Client: An arginine stands out in this site, on a helix beside a patch of leucines and aromatic rings. The target is the IDEAL domain-containing protein from Bacillus infantis, and the binder is an antibody Fv.

Target: MTINHAGSLKKEYFISYMNLLMKAFECSVDEAKERTFERLFRLNENEMGKETFAQFHLAYQELLKRSKES

Starting design: VH: QVQLVQSGAEVKKPGASVKVSCKASGYTFLVYDINWVRQAPGQGLEWMGWITPFFGTANYAQKVQGRVTMTADTSTSTAYMDLRSLRSDDTAVYYCARTDQTDPSSSSRMLDVWGQGTTVTVSS VL: DIVMTQTPLSLSVTPGQPASISCKSSQSLLNKKGYNLLYWYLQKPGQPPQLLIYEVSNRFSGVPDRFSGSGSGTDFTLKISRVEAEDVGIYYCMQSAGLPPTFGQGTKVEIK

Consultant: That is target Arg39, which hydrogen-bonds to VH Gln101 and the backbone of VH Val31. Binder residues always carry VH or VL here, and numbering is sequential along each chain. All structures and effects on binding come from a model's predictions, and none is measured.

Client: What happens to affinity when VH aspartate 33 goes to serine and VH alanine 58 to leucine?

Consultant: Predicted affinity falls sharply, so the starting design remains the running best. VH Asp33, in CDR-H1, grazes target Arg39, while VH Ala58, in CDR-H2, has no stable contact. The variant cannot be placed reliably, which leaves the cause open.

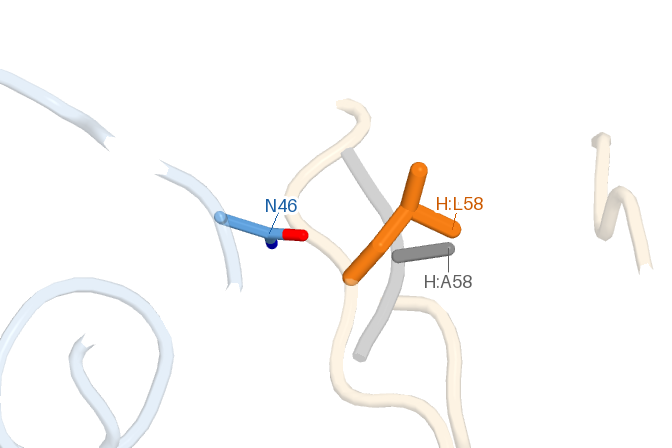
VH alanine 58 to leucine, overlaid on the earlier pose near target Asn46, with the old side chain gray, the new one orange and the target blue. In every panel, a dashed line is a polar contact in that particular model; the text follows the consensus of the predictions, so the two can differ.

Client: Is the variant with VH alanine 58 to leucine and VH threonine 102 to glutamate a stronger binder?

Consultant: No, it is predicted to bind about as well, and is not kept. VH Leu58 reaches target Asn4, and VH Glu102 only brushes Arg35, as the threonine does. Since the leucine is tolerated here, losing VH Asp33 probably explains the previous round.

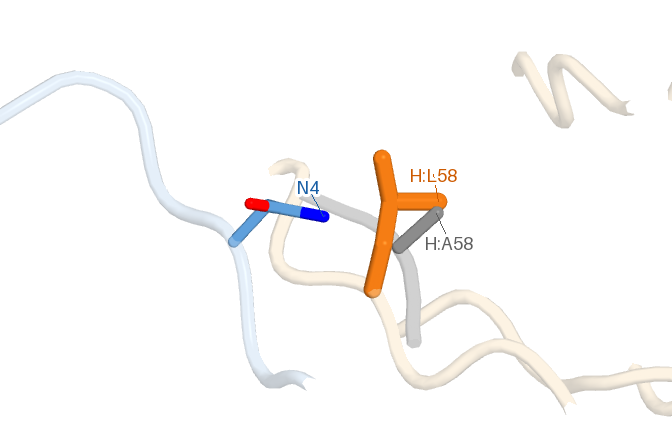
VH alanine 58 to leucine near target Asn4, with the old binder overlaid on the new pose.

Client: Against the running best, do VH aspartate 103 to glycine and VL leucine 99 to threonine improve binding?

Consultant: No, modelled binding is on a par, so neither is adopted. In CDR-L3, VL Thr99 retains the contact with target Leu43 and adds a hydrogen bond to Arg42. In CDR-H3, VH Gly103 skims target Arg35, but VH Pro104 loses its packing there, perhaps offsetting that bond.

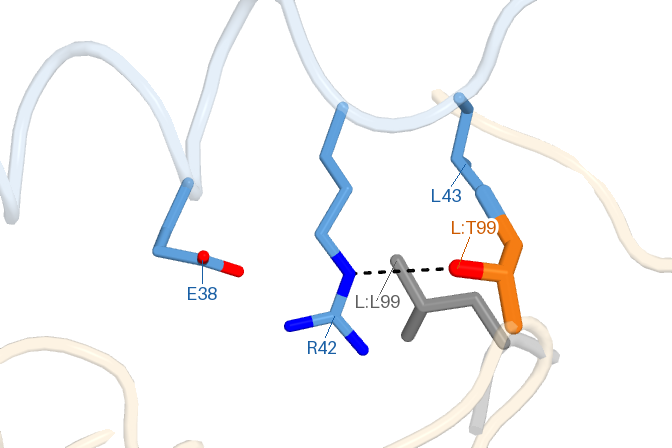
VL leucine 99 to threonine, with target Glu38, Arg42 and Leu43.

Client: Do VH tyrosine 32 to valine and VH glycine 56 to alanine reduce binding?

Consultant: No, computed binding holds, and the running best stands. The short valine gives up the tyrosine's packing against target Phe25, and VH Ala56 loses a faint contact with Asn4. New hydrogen bonds elsewhere, to target Arg35 and Arg42, may compensate.

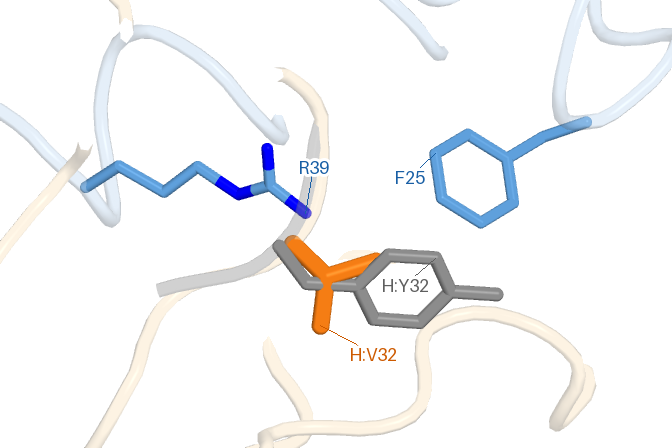
VH tyrosine 32 to valine, with target Phe25 and Arg39.

Client: Would you rate VH asparagine 59 to threonine with VH serine 107 to glycine as positive, negative or null for affinity?

Consultant: Positive, the prediction says, and both carry forward. In CDR-H2, VH Thr59 hydrogen-bonds to target Asn44, where the asparagine has no steady partner. In CDR-H3, VH Gly107 stays lightly against target Glu38 and now brushes Arg42, which gains a hydrogen bond to the VL Ala97 backbone. Either change could be responsible.

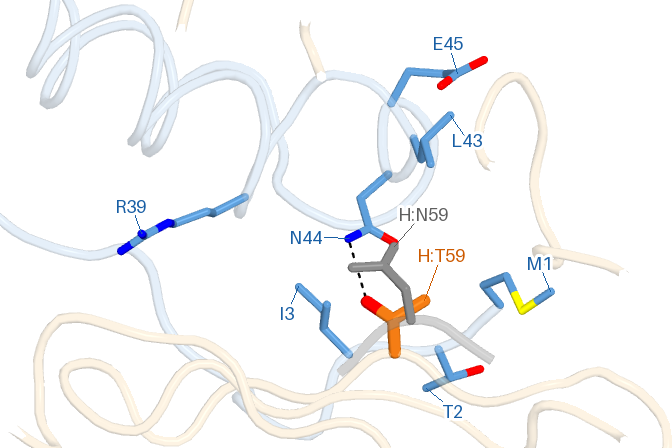
VH asparagine 59 to threonine, with target residues including Leu43 and Asn44.

Client: After VH aspartate 33 to asparagine and VH proline 104 to isoleucine, does binding go down?

Consultant: Yes, it goes down in the model, so both are dropped. VH Asp33 by now rests against target Arg39, which the neutral asparagine hardly reaches, and VL backbone bonds to Arg42 also disappear. VH Ile104 meets target Glu31 and Arg35 just as the proline does. I suspect the lost negative charge beside Arg39, though this round does not isolate it.

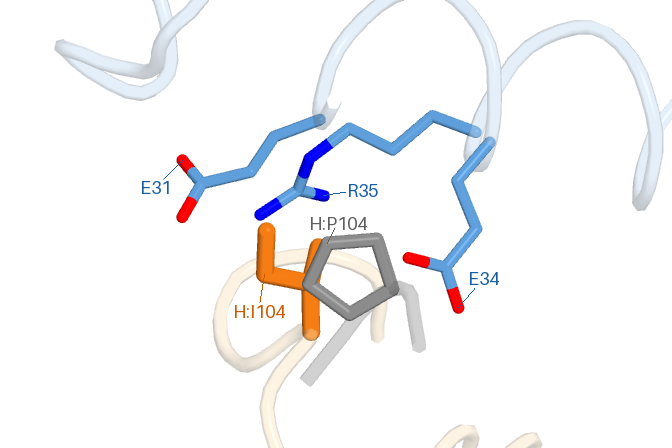
VH proline 104 to isoleucine, with target Glu31, Glu34 and Arg35.

Client: What happens to affinity with VH phenylalanine 54 to tyrosine and VL leucine 37 to arginine?

Consultant: Predicted affinity holds steady, and neither is kept. VH Tyr54 still lies against target Tyr17 and Leu20 but loses Ser16. In CDR-L1, VL Arg37 forms a salt bridge with target Glu38, yet presses against Arg42, which the leucine only grazes. Attraction and repulsion may cancel.

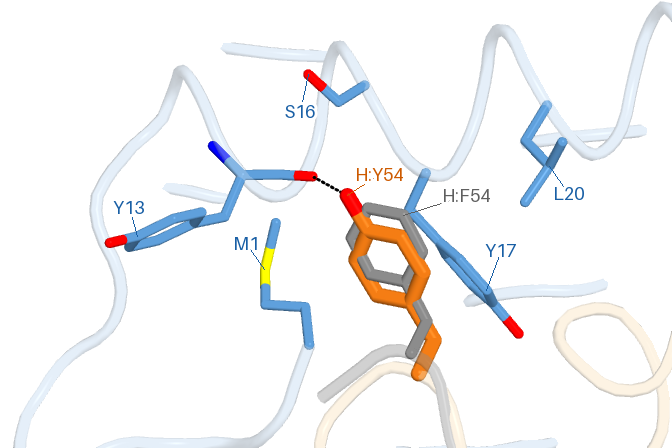
VH phenylalanine 54 to tyrosine, with target residues including Ser16, Tyr17 and Leu20.

Client: Do VH valine 31 to alanine and VL serine 96 to threonine make a stronger binder?

Consultant: Yes, stronger by prediction, and this becomes the running best. VH Ala31 gives up target Leu20, Leu21 and Ala24 while retaining Phe25 and its backbone bond to Arg39. VL Thr96 keeps the serine's backbone bond to target Arg42, and VH Arg109 gains a bond to the Glu38 backbone. A smaller residue might let the loops settle better, but the contacts do not clearly explain the gain.

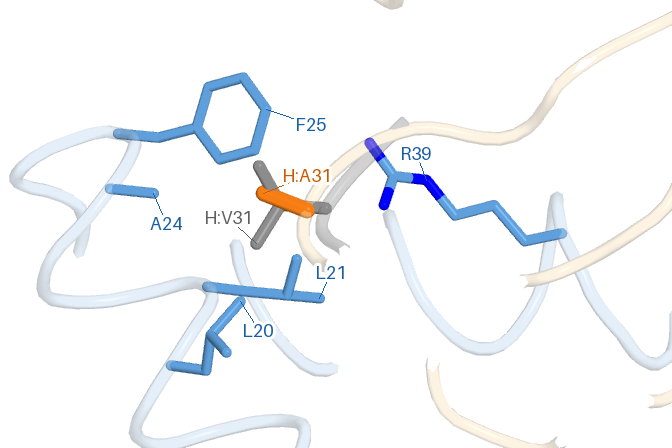
VH valine 31 to alanine, with target Leu20, Leu21, Ala24, Phe25 and Arg39.

Client: Compared with the running best, does binding improve with VL alanine 97 to isoleucine and VL proline 101 to phenylalanine?

Consultant: Yes, modelled binding improves, and both CDR-L3 changes stay. VL Phe101 meets target Leu43, where the proline has no lasting contact, and VL Ile97 preserves the backbone bond to Arg42. VH Arg109 also gains a salt bridge with target Glu38, though it nears the positive Arg42. Covering a leucine with a nonpolar ring plausibly helps, but the credit belongs to the pair.

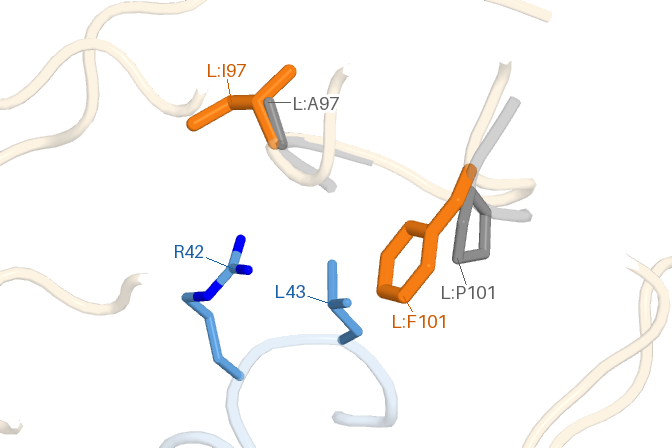
VL alanine 97 to isoleucine and VL proline 101 to phenylalanine, with target Arg42 and Leu43.

Client: Do VH glycine 107 to proline and VL glycine 98 to proline reduce binding?

Consultant: Yes, they are predicted to reduce it, so the glycines stay. VH Pro107 sits more firmly on target Glu38, and VL Pro98 trades a faint touch on Leu43 for one on Arg42. However, VH Asp33, VH Trp50 and VH Thr59 lose their holds on target Arg39, Leu43 and Asn44, respectively. Proline restricts the backbone and may force a poorer fit.

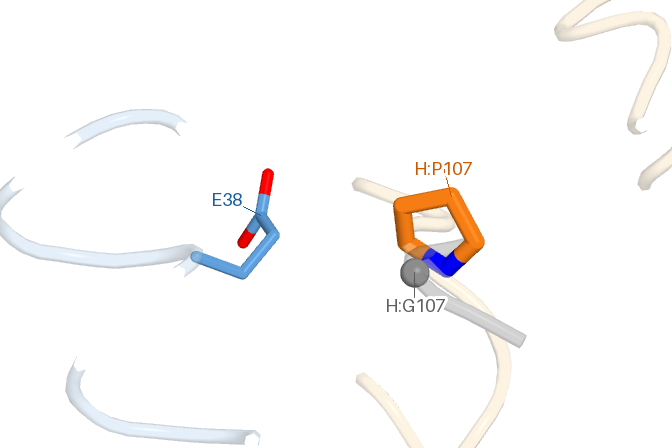
VH glycine 107 to proline, with target Glu38.

Client: Is VL leucine 37 to methionine with VL leucine 99 to glutamine positive, negative or null for affinity?

Consultant: Strongly negative in the prediction, and both are discarded. VL Met37 loses a slight contact with target Arg42, VL Gln99 leaves Leu43, and VH Ala31 and VH Asp33 let go of Arg39. The threonine tolerated earlier at VL 99 keeps its contact with Leu43, so losing that packing is the likelier cause.

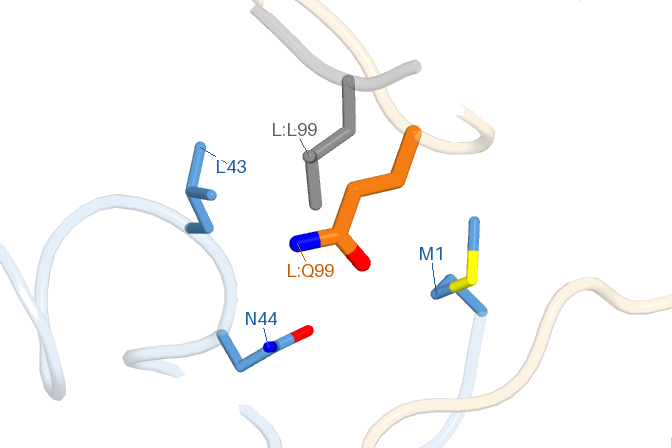
VL leucine 99 to glutamine, with target Met1, Leu43 and Asn44.

Client: Does binding go down after VH threonine 57 to isoleucine and VH threonine 102 to proline?

Consultant: No, computed binding goes up instead, and both join the running best. In CDR-H2, the threonine only skims target Leu40, whereas VH Ile57 nestles against Ile3 and Met48, a good match for a nonpolar side chain. VH Pro102 loses a light touch on target Arg35, and VH Gln101 loses its backbone bond there. The new packing may drive the gain, though the proline could contribute by shaping CDR-H3.

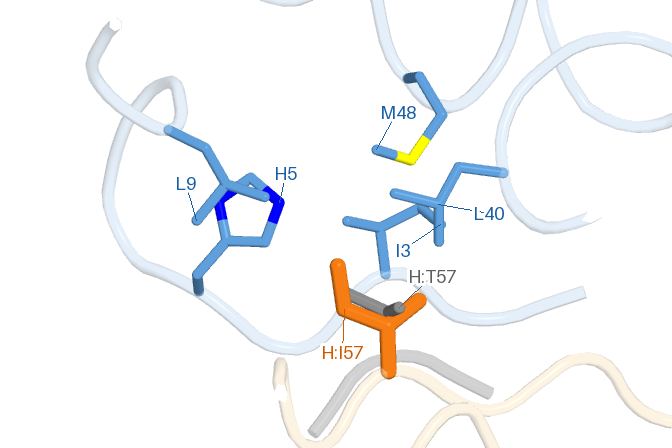
VH threonine 57 to isoleucine, with target residues including Ile3, Leu40 and Met48.

Client: What happens to affinity when VH glycine 107 goes to phenylalanine and VH arginine 109 to lysine?

Consultant: Predicted affinity falls, and neither is kept. VH Phe107 spreads over target Glu34, Phe37, Glu38 and Arg42, while VH Lys109 keeps the Glu38 salt bridge and avoids the close approach to Arg42. These contacts look favorable and do not explain the loss.

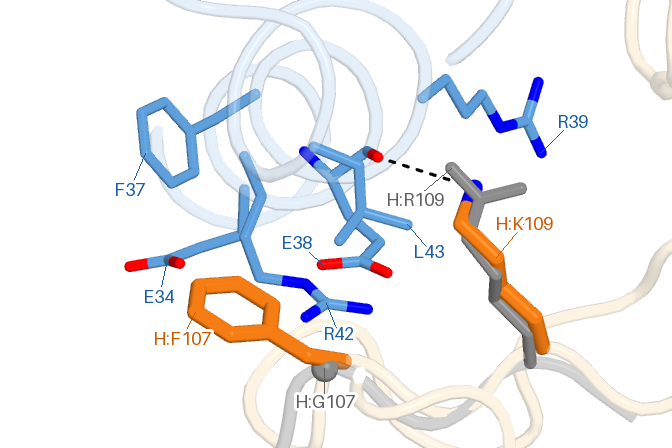
VH arginine 109 to lysine and VH glycine 107 to phenylalanine, with target residues including Phe37, Glu38 and Arg42.

Client: Is the variant with VH alanine 31 to tryptophan and VH proline 104 to asparagine a stronger binder?

Consultant: No, it is predicted to be far weaker, and is set aside. VH Trp31 covers the target's nonpolar patch from Tyr17 to Phe25 but loses the backbone bond to Arg39. Its neighbors VH Thr28, VH Leu30 and VH Tyr32 all lose their packing, while VH Asn104 retains target Arg35. The bulky ring probably displaces CDR-H1.

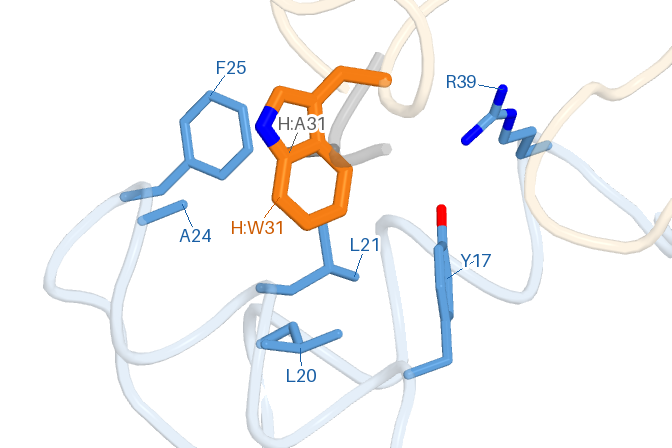
VH alanine 31 to tryptophan, with target residues including Tyr17, Leu20, Phe25 and Arg39.

Client: Relative to the running best, do VH aspartate 33 to asparagine and VH threonine 59 to asparagine improve binding?

Consultant: No, modelled binding declines, so the running best stands. VH Asn33 again slackens the contact with target Arg39, and VH Asn59 lacks the threonine's hydrogen bond to Asn44. Both losses fit earlier rounds, but their shares cannot be separated.

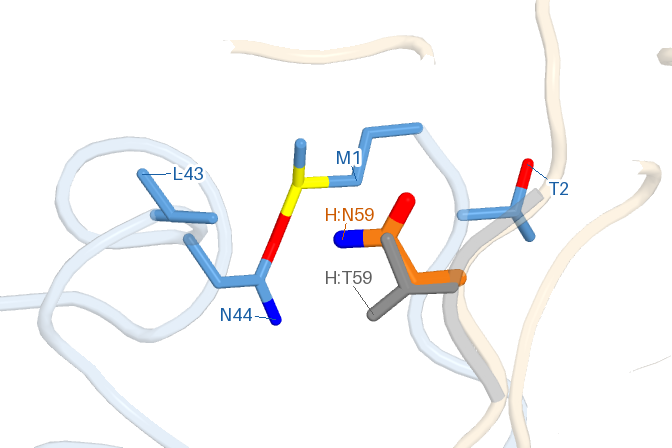
VH threonine 59 to asparagine, with target Met1, Thr2, Leu43 and Asn44.

Client: Do VH threonine 28 to asparagine and VH serine 105 to tyrosine reduce binding?

Consultant: No, predicted binding holds, and neither is adopted. VH Asn28 loosens the CDR-H1 contact with target Ala24. In CDR-H3, VH Tyr105 lies against target Glu31 and Glu34, where the serine only grazes Glu34. The effects may balance, or both may be small.

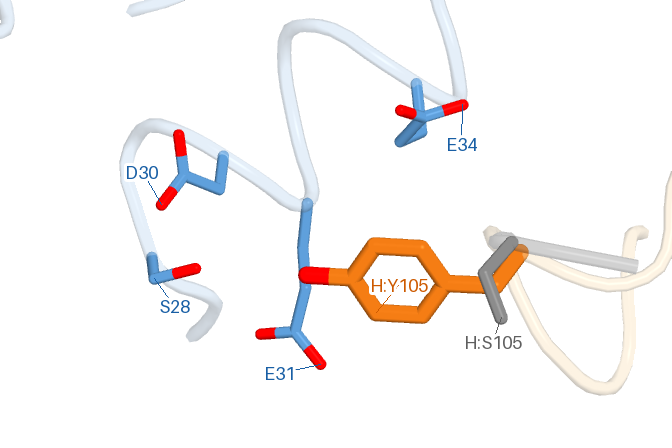
VH serine 105 to tyrosine, with target Ser28, Asp30, Glu31 and Glu34.

Client: Which design comes out best overall?

Consultant: The one combining VH Ala31, Ile57, Thr59, Pro102 and Gly107 with VL Thr96, Ile97 and Phe101. It is predicted to bind far better than the start, with a confidently modelled interface.

Final design: VH: QVQLVQSGAEVKKPGASVKVSCKASGYTFLAYDINWVRQAPGQGLEWMGWITPFFGIATYAQKVQGRVTMTADTSTSTAYMDLRSLRSDDTAVYYCARTDQPDPSSGSRMLDVWGQGTTVTVSS VL: DIVMTQTPLSLSVTPGQPASISCKSSQSLLNKKGYNLLYWYLQKPGQPPQLLIYEVSNRFSGVPDRFSGSGSGTDFTLKISRVEAEDVGIYYCMQTIGLPFTFGQGTKVEIK

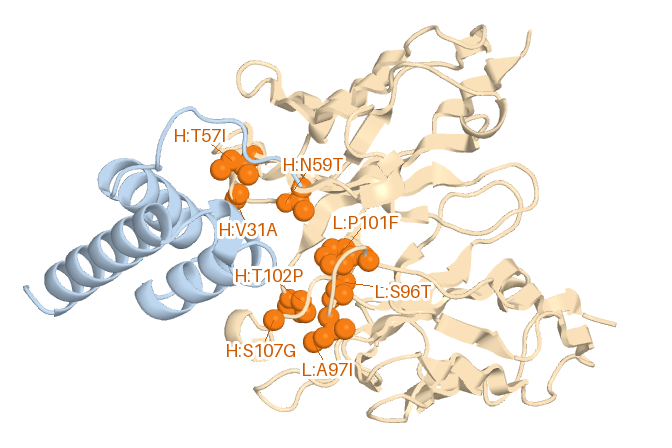
The final complex, with the target pale blue, the binder pale orange and side chains that differ from the start as orange spheres.

Client: What does this target want from a binder?

Consultant: The predictions favor nonpolar cover for its nonpolar patches. That means aromatic rings at VH 54 and 55 around target Tyr17, isoleucine at VH 57 against Ile3 and Met48, and VL Leu99, VL Phe101 and VH Trp50 around target Leu43.

At target Arg39, they favor aspartate at VH 33, a hydrogen bond from VH Gln101 and a small residue at VH 31 that preserves its backbone bond. Elsewhere, VH Thr59 bonds to target Asn44, positive VH Arg109 pairs with Glu38, and the backbone at VL 96 and 97 holds Arg42.

They disfavor designs that lose VH Asp33, put tryptophan at VH 31 or glutamine at VL 99, or replace VH Gly107 with something rigid or bulky. Because the changes come in pairs, these preferences are inferences, but extra contact tends to bring no predicted gain when it costs the hold on Arg39 or Leu43.